# Side-chain choices for a minibinder against a chemoreceptor zinc-binding domain

A helical surface that mixes hydrocarbon side chains with amides and charges poses a chemical problem: a binder must cover the greasy parts while leaving polar groups either a partner or access to water. Here that surface belongs to a chemoreceptor zinc-binding domain-containing protein from Methylococcaceae.

Target sequence: MISFSNYMVQHVLYINGIQKCLKQHTEFNHKKPTECAFGKMFYADIKPKLDAFPKNKQDVIHELEQTHTAFHNAALRISHDNPDIEAAKQDAWLYSSKLINLLNGLEKM

Starting minibinder, 80 residues: SERAKRLAEAKKLRDELKEVIGYATEQIAEDRAKLKKAKKNGSSKAKIKQITSLLNAHLDGRARSKRNLKATKAEIKRLQ

Predicted complex (target, then binder):
């Protein structure tokens, strides 16, 4: 049985890392969706076995993948050199909240 | 040493869970403040529902992380 609890942990560690850099006025080392700890596990363990899940769970996992990618695309724009950094932060946090909701739902399934 | 490897992994997870719980606690406080402000300002029902959903996600996530932390601490004790 695949547990989504560690995906939650790795996601929160990533976004908290961004938050620490924002508070310290330092730059975060952004990673591609495939390069972070969440992505490495997802593309190694879940994506290749997607067809083995029930159909309704497959749909949620697909949405999880899309939301995780959208989170990273928004987070990449979080840089102190970006005049639109506040919009980037708002987008990243919105996608993060959606990701957390999807993970909570998957854990109940 | 397999036992030493499992102990180190458990201690790492313990520290990660503490960080997750701290983050969730901060987000819950922010969510509650946003919800209070949205109600005071007469924000739409949709906006209030969105904030409430985020708050509940963080509360559920923190509760699960606290249970996992308790279990991880017990595992560390057994491995020591």
């Amino acid at each position: 049985m695949i547990s989504f609890s560690n995906y939650m942990v790795q996601h929160v560690l990533y976004i908290n890392g961004i938050q620490k850099c924002l508070k310290q006025h330092t730059e975060f080392n952004h990673k591609k969706p495939t390069e972070c700890a969440f992505g490495k596990m997802f593309y190694a363990d879940i994506k290749p076995k997607l067809d083995a899940f029930p159909k309704n769970k497959q749909d949620v996992i697909h949405e999880l993948e899309q939301t995780h990618t959208a989170f990273h695309n928004a987070a990449l724009r979080i840089s102190h050199d970006n005049p639109d950094i506040e919009a980037a932060k708002q987008d990243a946090w919105l996608y993060s909240s959606k990701l957390i909701n999807l993970l909570n739902g998957l854990e109940k399934m | 040493s397999e036992r030493a490897k499992r102990l180190a992994e458990a201690k790492k997870l313990r520290d990660e869970l503490k960080e997750v719980i701290g983050y969730a606690t901060e987000q819950i406080a922010e969510d509650r403040a946003k919800l209070k402000k949205a109600k005071k300002n007469g924000s739409s029902k949709a906006k209030i529902k969105q904030i409430t959903s985020l708050l509940n996600a963080h509360l559920d996530g923190r509760a699960r992380s606290k249970r996992n932390l308790k279990a991880t601490k017990a595992e560390i004790k057994r491995l020591q």

All structures and outcomes here are computed, so each ranking reflects a prediction rather than an experiment. Substitutions are always in the binder, and each design is made from and compared with the reference, the best design so far.

## Charged positions on both helices

Problem: What does R64L, in helix 2, do to the starting design?

Solution: It ranks far worse. Binder Arg64 lies against target Glu107, and leucine gives up both reach and a complementary charge. The variant cannot be placed reliably on the target, so that explanation is tentative.

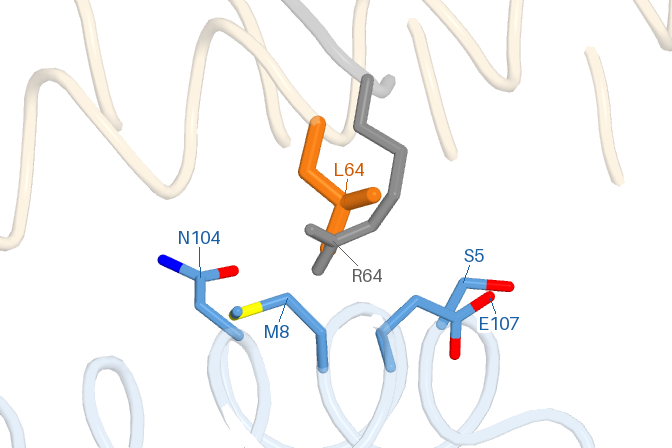
R64L near target Ser5, Met8, Asn104 and Glu107, with the old side chain gray, the new one orange and target residues blue. These views use one predicted model apiece and draw its polar contacts as dashes; the description keeps to bonds found in a majority of the models.

Problem: How does E19L fare in helix 1?

Solution: The predicted loss is large. Binder Glu19 rests on target Leu13, hydrogen-bonds to target Asn16 and forms a salt bridge with target Lys20. Leucine can supply neither polar interaction, a plausible cause, although the modelled complex is too uncertain to inspect.

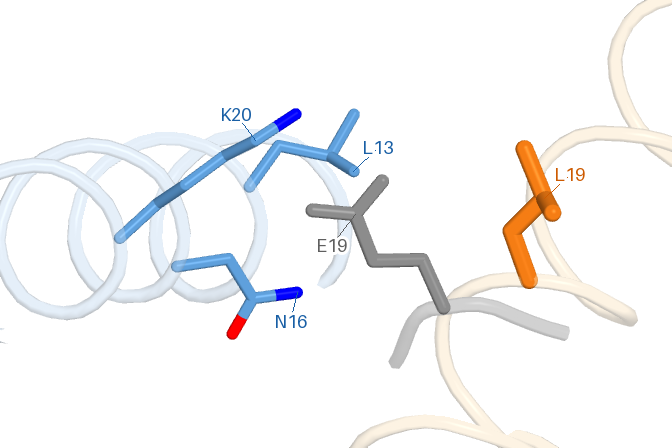
E19L with target Leu13, Asn16 and Lys20.

Problem: What follows from E16Q, which removes a charge from helix 1?

Solution: The design ranks better and becomes the reference. Binder Gln16 lies against target Val9 and Leu13 just as glutamate does. With contacts unchanged, one inference is that a neutral amide is easier to bury beside these hydrocarbons.

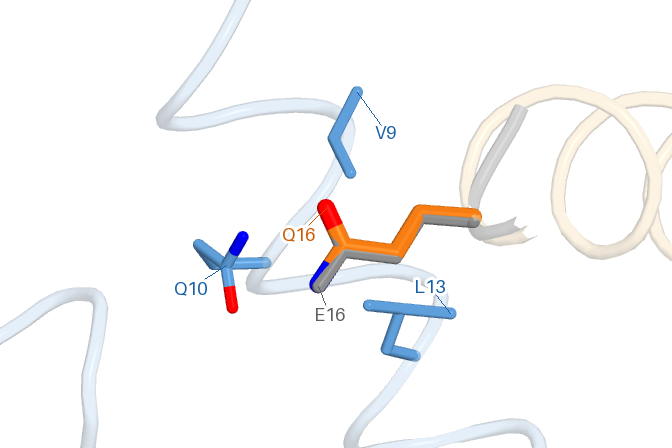
E16Q with target Val9, Gln10 and Leu13.

Problem: How does the charge reversal E19R rank?

Solution: Far lower. Arginine still meets target Leu13 but loses the bonds to target Asn16 and Lys20, and binder Tyr23 loses its hydrogen bond to target Trp93. Repulsion from the lysine may add to the cost.

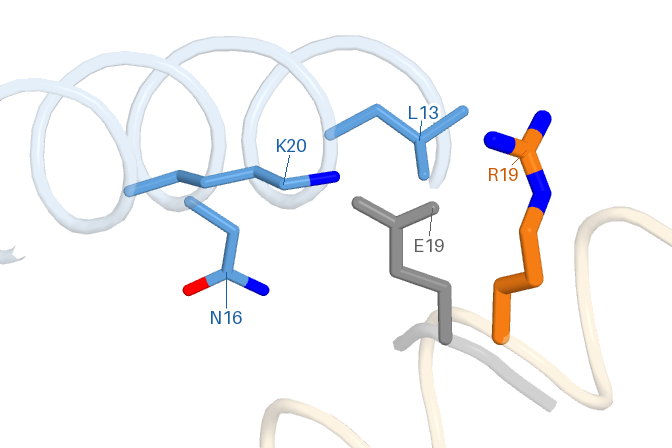
E19R with target Leu13, Asn16 and Lys20.

## Along helix 1

Problem: What happens when A24F replaces a methyl side chain with an aromatic one?

Solution: Predicted binding is much stronger, and the substitution is carried forward. Binder Ala24 has no consistent partner, whereas phenylalanine reaches target Val12 and Ile100. It probably covers hydrophobic surface that alanine is too short to bury.

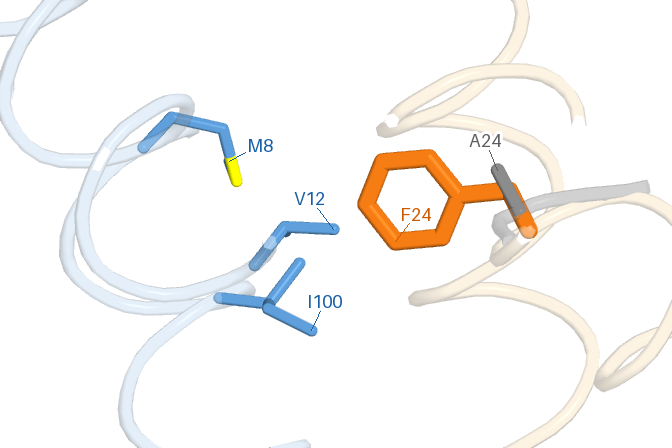
A24F with target Met8, Val12 and Ile100.

Problem: Where does L13A + Q27M place the design?

Solution: About level, so the reference stays. Binder position 13 has no lasting target contact in either form. Binder Gln27 hydrogen-bonds to target Trp93, while methionine only grazes target Gln19 and Trp93, suggesting that this bond is dispensable here.

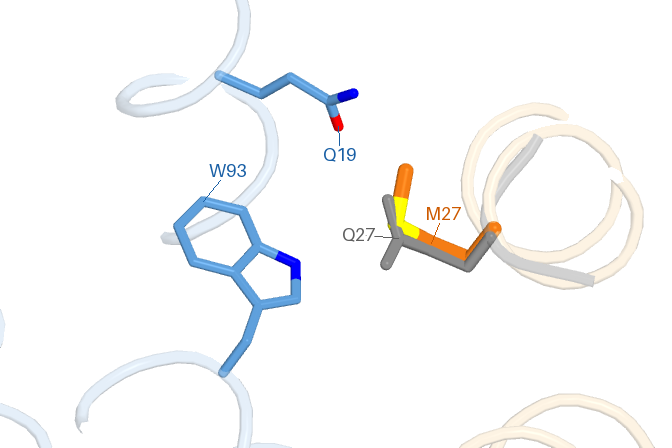
Q27M with target Gln19 and Trp93.

Problem: What is the effect of L17N?

Solution: It comes out behind in the prediction. Both side chains merely brush target Val9, but binder Gln27 loses its hydrogen bond to target Trp93. Since that bond seems dispensable, a likelier cause may be that asparagine supports the binder's helix less well than leucine.

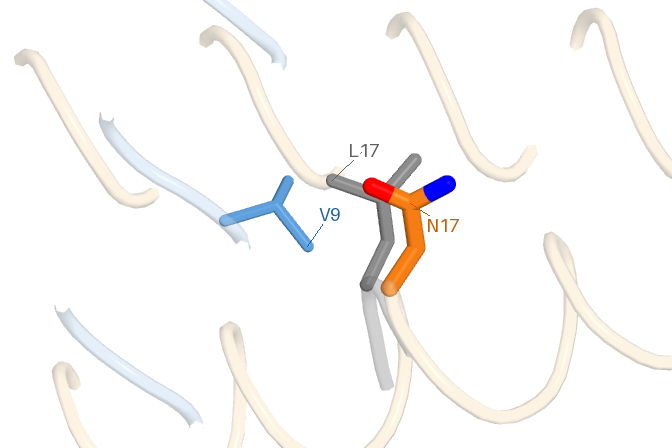
L17N with target Val9.

## Helix 2 and its neighbour

Problem: How does S53L, in helix 2, compare?

Solution: The ranking hardly moves, and the substitution is set aside. Binder Ser53 skims target Asn101, and leucine finds no regular partner, so its extra hydrocarbon apparently goes unused.

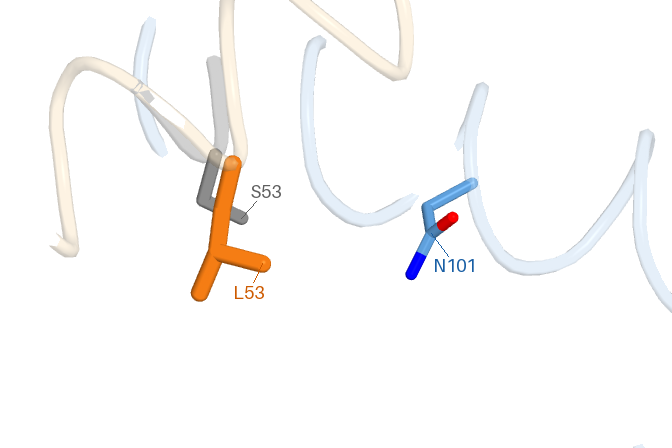
S53L with target Asn101.

Problem: What does L54F + D60E do on the same helix?

Solution: It brings a predicted gain, and both substitutions enter the reference. Binder Phe54 keeps leucine's contact with target Ser97 and adds target Leu94. Binder Asp60 scarcely reaches target Asn104, whereas the longer glutamate settles against it and forms a salt bridge with target Lys108. Either substitution, or both, could be responsible.

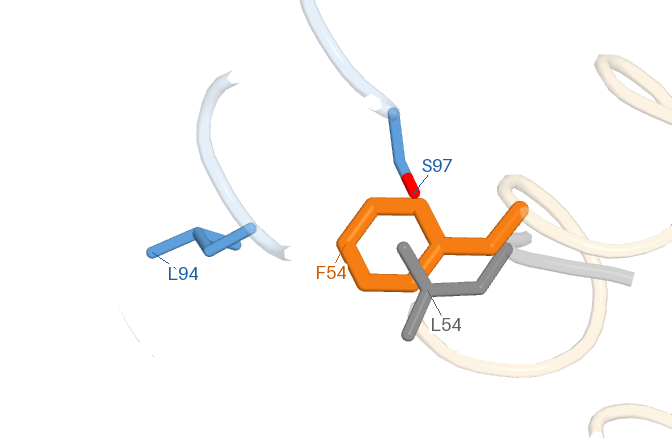
L54F with target Leu94 and Ser97.

Problem: Q16N + E19D shortens two helix 1 side chains while keeping their functional groups. How does it rank?

Solution: Lower. Binder Asn16 retains target Leu13 but loses target Val9. Binder Asp19 only grazes target Leu13 and Asn16, without glutamate's hydrogen bond or salt bridge. The bonds from binder Tyr23 to target Trp93 and from binder Glu26 to target Lys23 also disappear. Reach seems to matter, though the two effects cannot be separated.

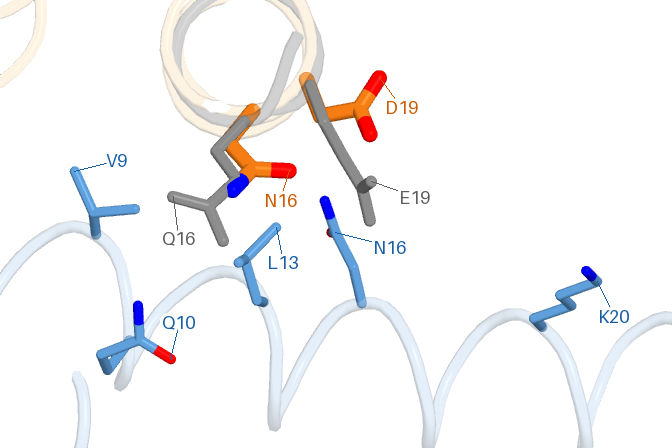
Q16N + E19D with target Val9, Gln10, Leu13, Asn16 and Lys20.

Problem: What comes of N68L, farther along helix 2?

Solution: Predicted binding is essentially unchanged, and the reference stands. Either residue just skims target Ser5. Elsewhere, binder Val20 gains target Leu13, binder Phe54 gains target Lys98 and binder His58 hydrogen-bonds to target Ser97, while binder Gln16 loses target Val9. These shifts bring no net advantage.

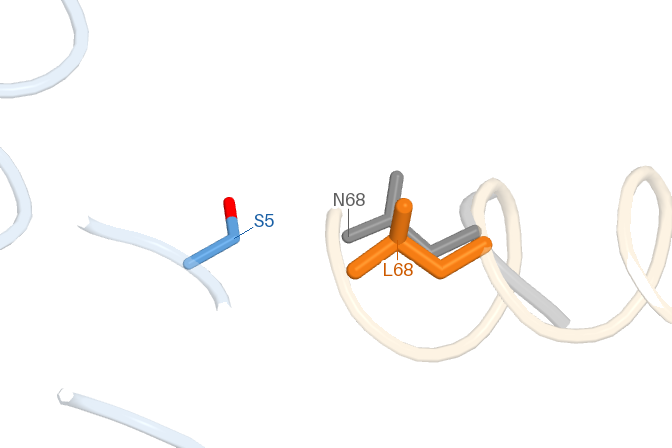
N68L with target Ser5.

## Across both helices

Problem: How does Q16Y + H58Y, a tyrosine on each helix, perform?

Solution: It roughly ties and is not retained. Binder Tyr16 covers target Val9 and Leu13, as glutamine does. Binder His58 lightly touches target Ser97 and Ile100, while tyrosine hydrogen-bonds to the serine and presses against the isoleucine. The contacts do not explain why this closer fit gains nothing.

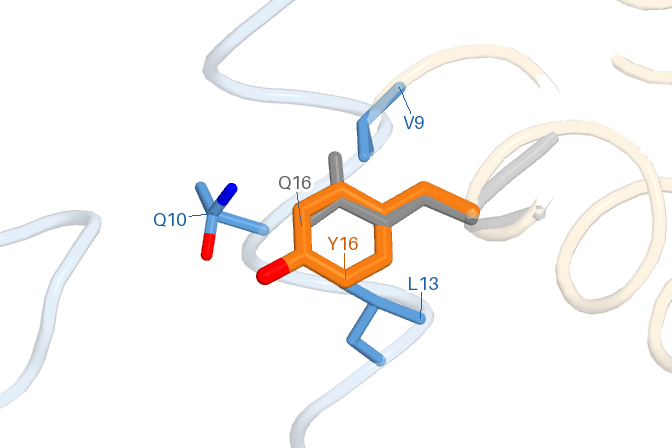
Q16Y with target Val9, Gln10 and Leu13.

Problem: What is the outcome of F24L + Q50E?

Solution: The design ranks about the same, leaving the reference in place. Binder Phe24 here contacts target Met8, Val12 and Ile100, whereas leucine only brushes the isoleucine. Binder position 50 stays at the fringe of target Leu94. New contacts may compensate: binder Tyr23 meets target Gln19, and binder His58 and Arg64 hydrogen-bond to target Ser97 and Asn104, respectively.

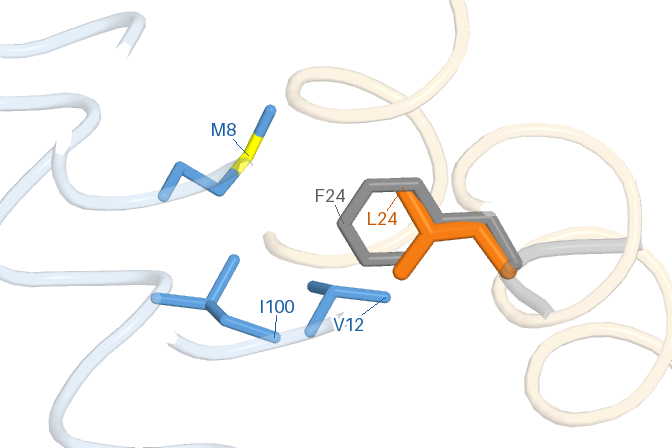
F24L with target Met8, Val12 and Ile100.

Problem: How does E19Y + E60P compare with the reference?

Solution: It ranks worse. Binder Tyr19 lies against target Leu13 and Asn16 and keeps the hydrogen bond to the latter, but loses the salt bridge to target Lys20. Binder Pro60 hardly reaches target Asn104 and has no bridge to target Lys108.

Other contacts shift too. Binder Phe54 trades target Ser97 for Trp93, binder Ala57 gains target Ser97 and Ile100, binder Gln16 loses target Leu13, and binder Tyr23 loses its bond to target Trp93. Lost charge pairing at binder position 19 and proline's tendency to disrupt helices are both plausible causes.

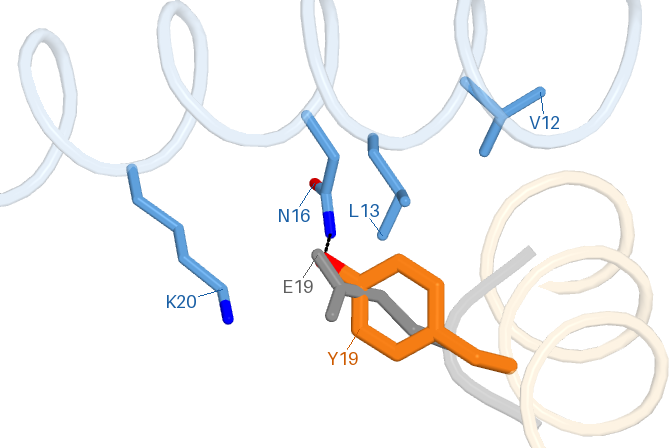
E19Y with target Val12, Leu13, Asn16 and Lys20.

Problem: What does Q16L do in helix 1?

Solution: Predicted binding is weaker. Leucine contacts target Val9 and Leu13 as glutamine does, so the contacts offer no explanation. Glutamine outranks both glutamate and leucine, and tyrosine is tolerated in a pair, which suggests a preference for uncharged side chains with a polar tip.

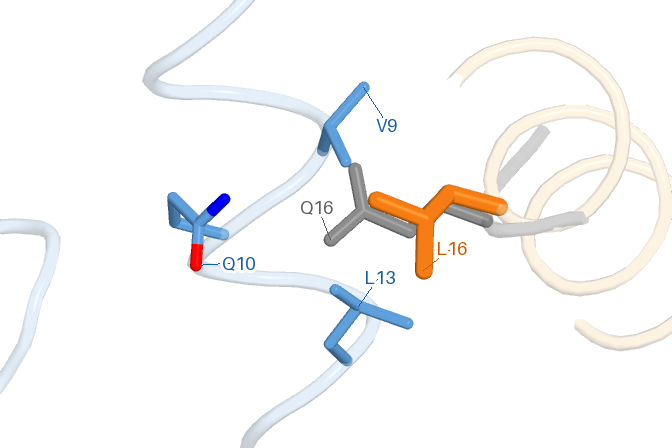
Q16L with target Val9, Gln10 and Leu13.

Problem: And E60L, in helix 2?

Solution: There is no clear predicted gain or loss, so glutamate stays. Leucine preserves the contact with target Asn104 while giving up the salt bridge to target Lys108. Reaching the asparagine may matter more here than carrying a charge.

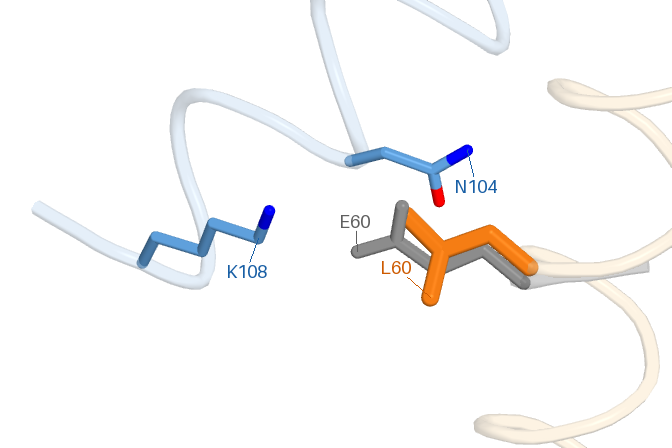
E60L with target Asn104 and Lys108.

Problem: Where does Q27F + G61T rank?

Solution: Far below the reference. Binder Phe27 lies against target Trp93 in place of glutamine's hydrogen bond. Binder Gly61 just grazes target Asn104, whereas threonine hydrogen-bonds to it and contacts target Met8. Binder Phe54 gains target Lys98, and binder His58 engages target Ser97 and Ile100.

However, binder Phe24 loses target Met8, and binder Arg64 loses target Glu107. Threonine may crowd these neighbours aside, but neither substitution is tested alone.

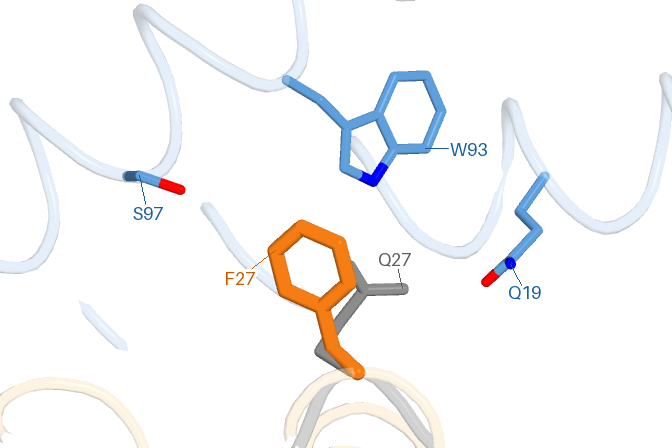
Q27F with target Gln19, Trp93 and Ser97.

## The whole interface

The best design carries E16Q + A24F + L54F + D60E. It ranks far better than the start, and its interface is predicted with confidence.

Final sequence: SERAKRLAEAKKLRDQLKEVIGYFTEQIAEDRAKLKKAKKNGSSKAKIKQITSFLNAHLEGRARSKRNLKATKAEIKRLQ

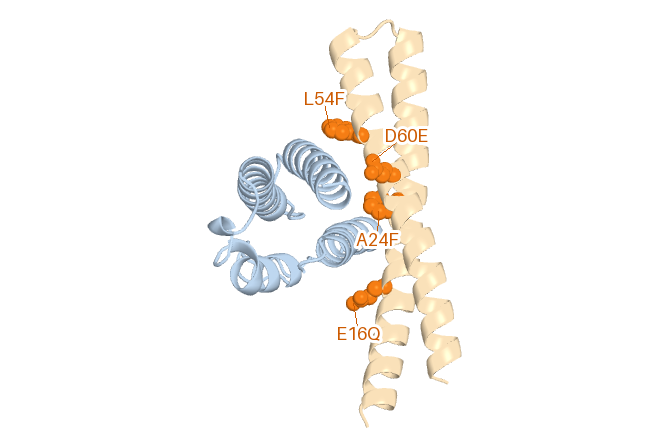
The final complex, with the target pale blue, the binder pale orange and side chains that differ from the start as orange spheres.

On binder helix 1, the predictions favor glutamine at 16 and glutamate at 19, whose length and charge suit target Asn16 and Lys20. Binder Val20, Tyr23 and a large hydrophobic residue at 24 cover the patch around target Val12. Binder Tyr23 and Gln27 hydrogen-bond to target Trp93, and binder Glu26 pairs with target Lys23.

On binder helix 2, they favor Phe54 against target Leu94 and Ser97, together with glutamate or leucine at 60 against target Asn104. Binder Ala57 adds a backbone hydrogen bond to that asparagine, and binder Arg64 is best kept beside target Glu107.

The predictions disfavor replacing binder Glu19, placing leucine at binder positions 16 or 64, and placing asparagine at 17. Proline at 60 and added bulk at 27 and 61 also warrant caution, although that evidence comes only from paired substitutions.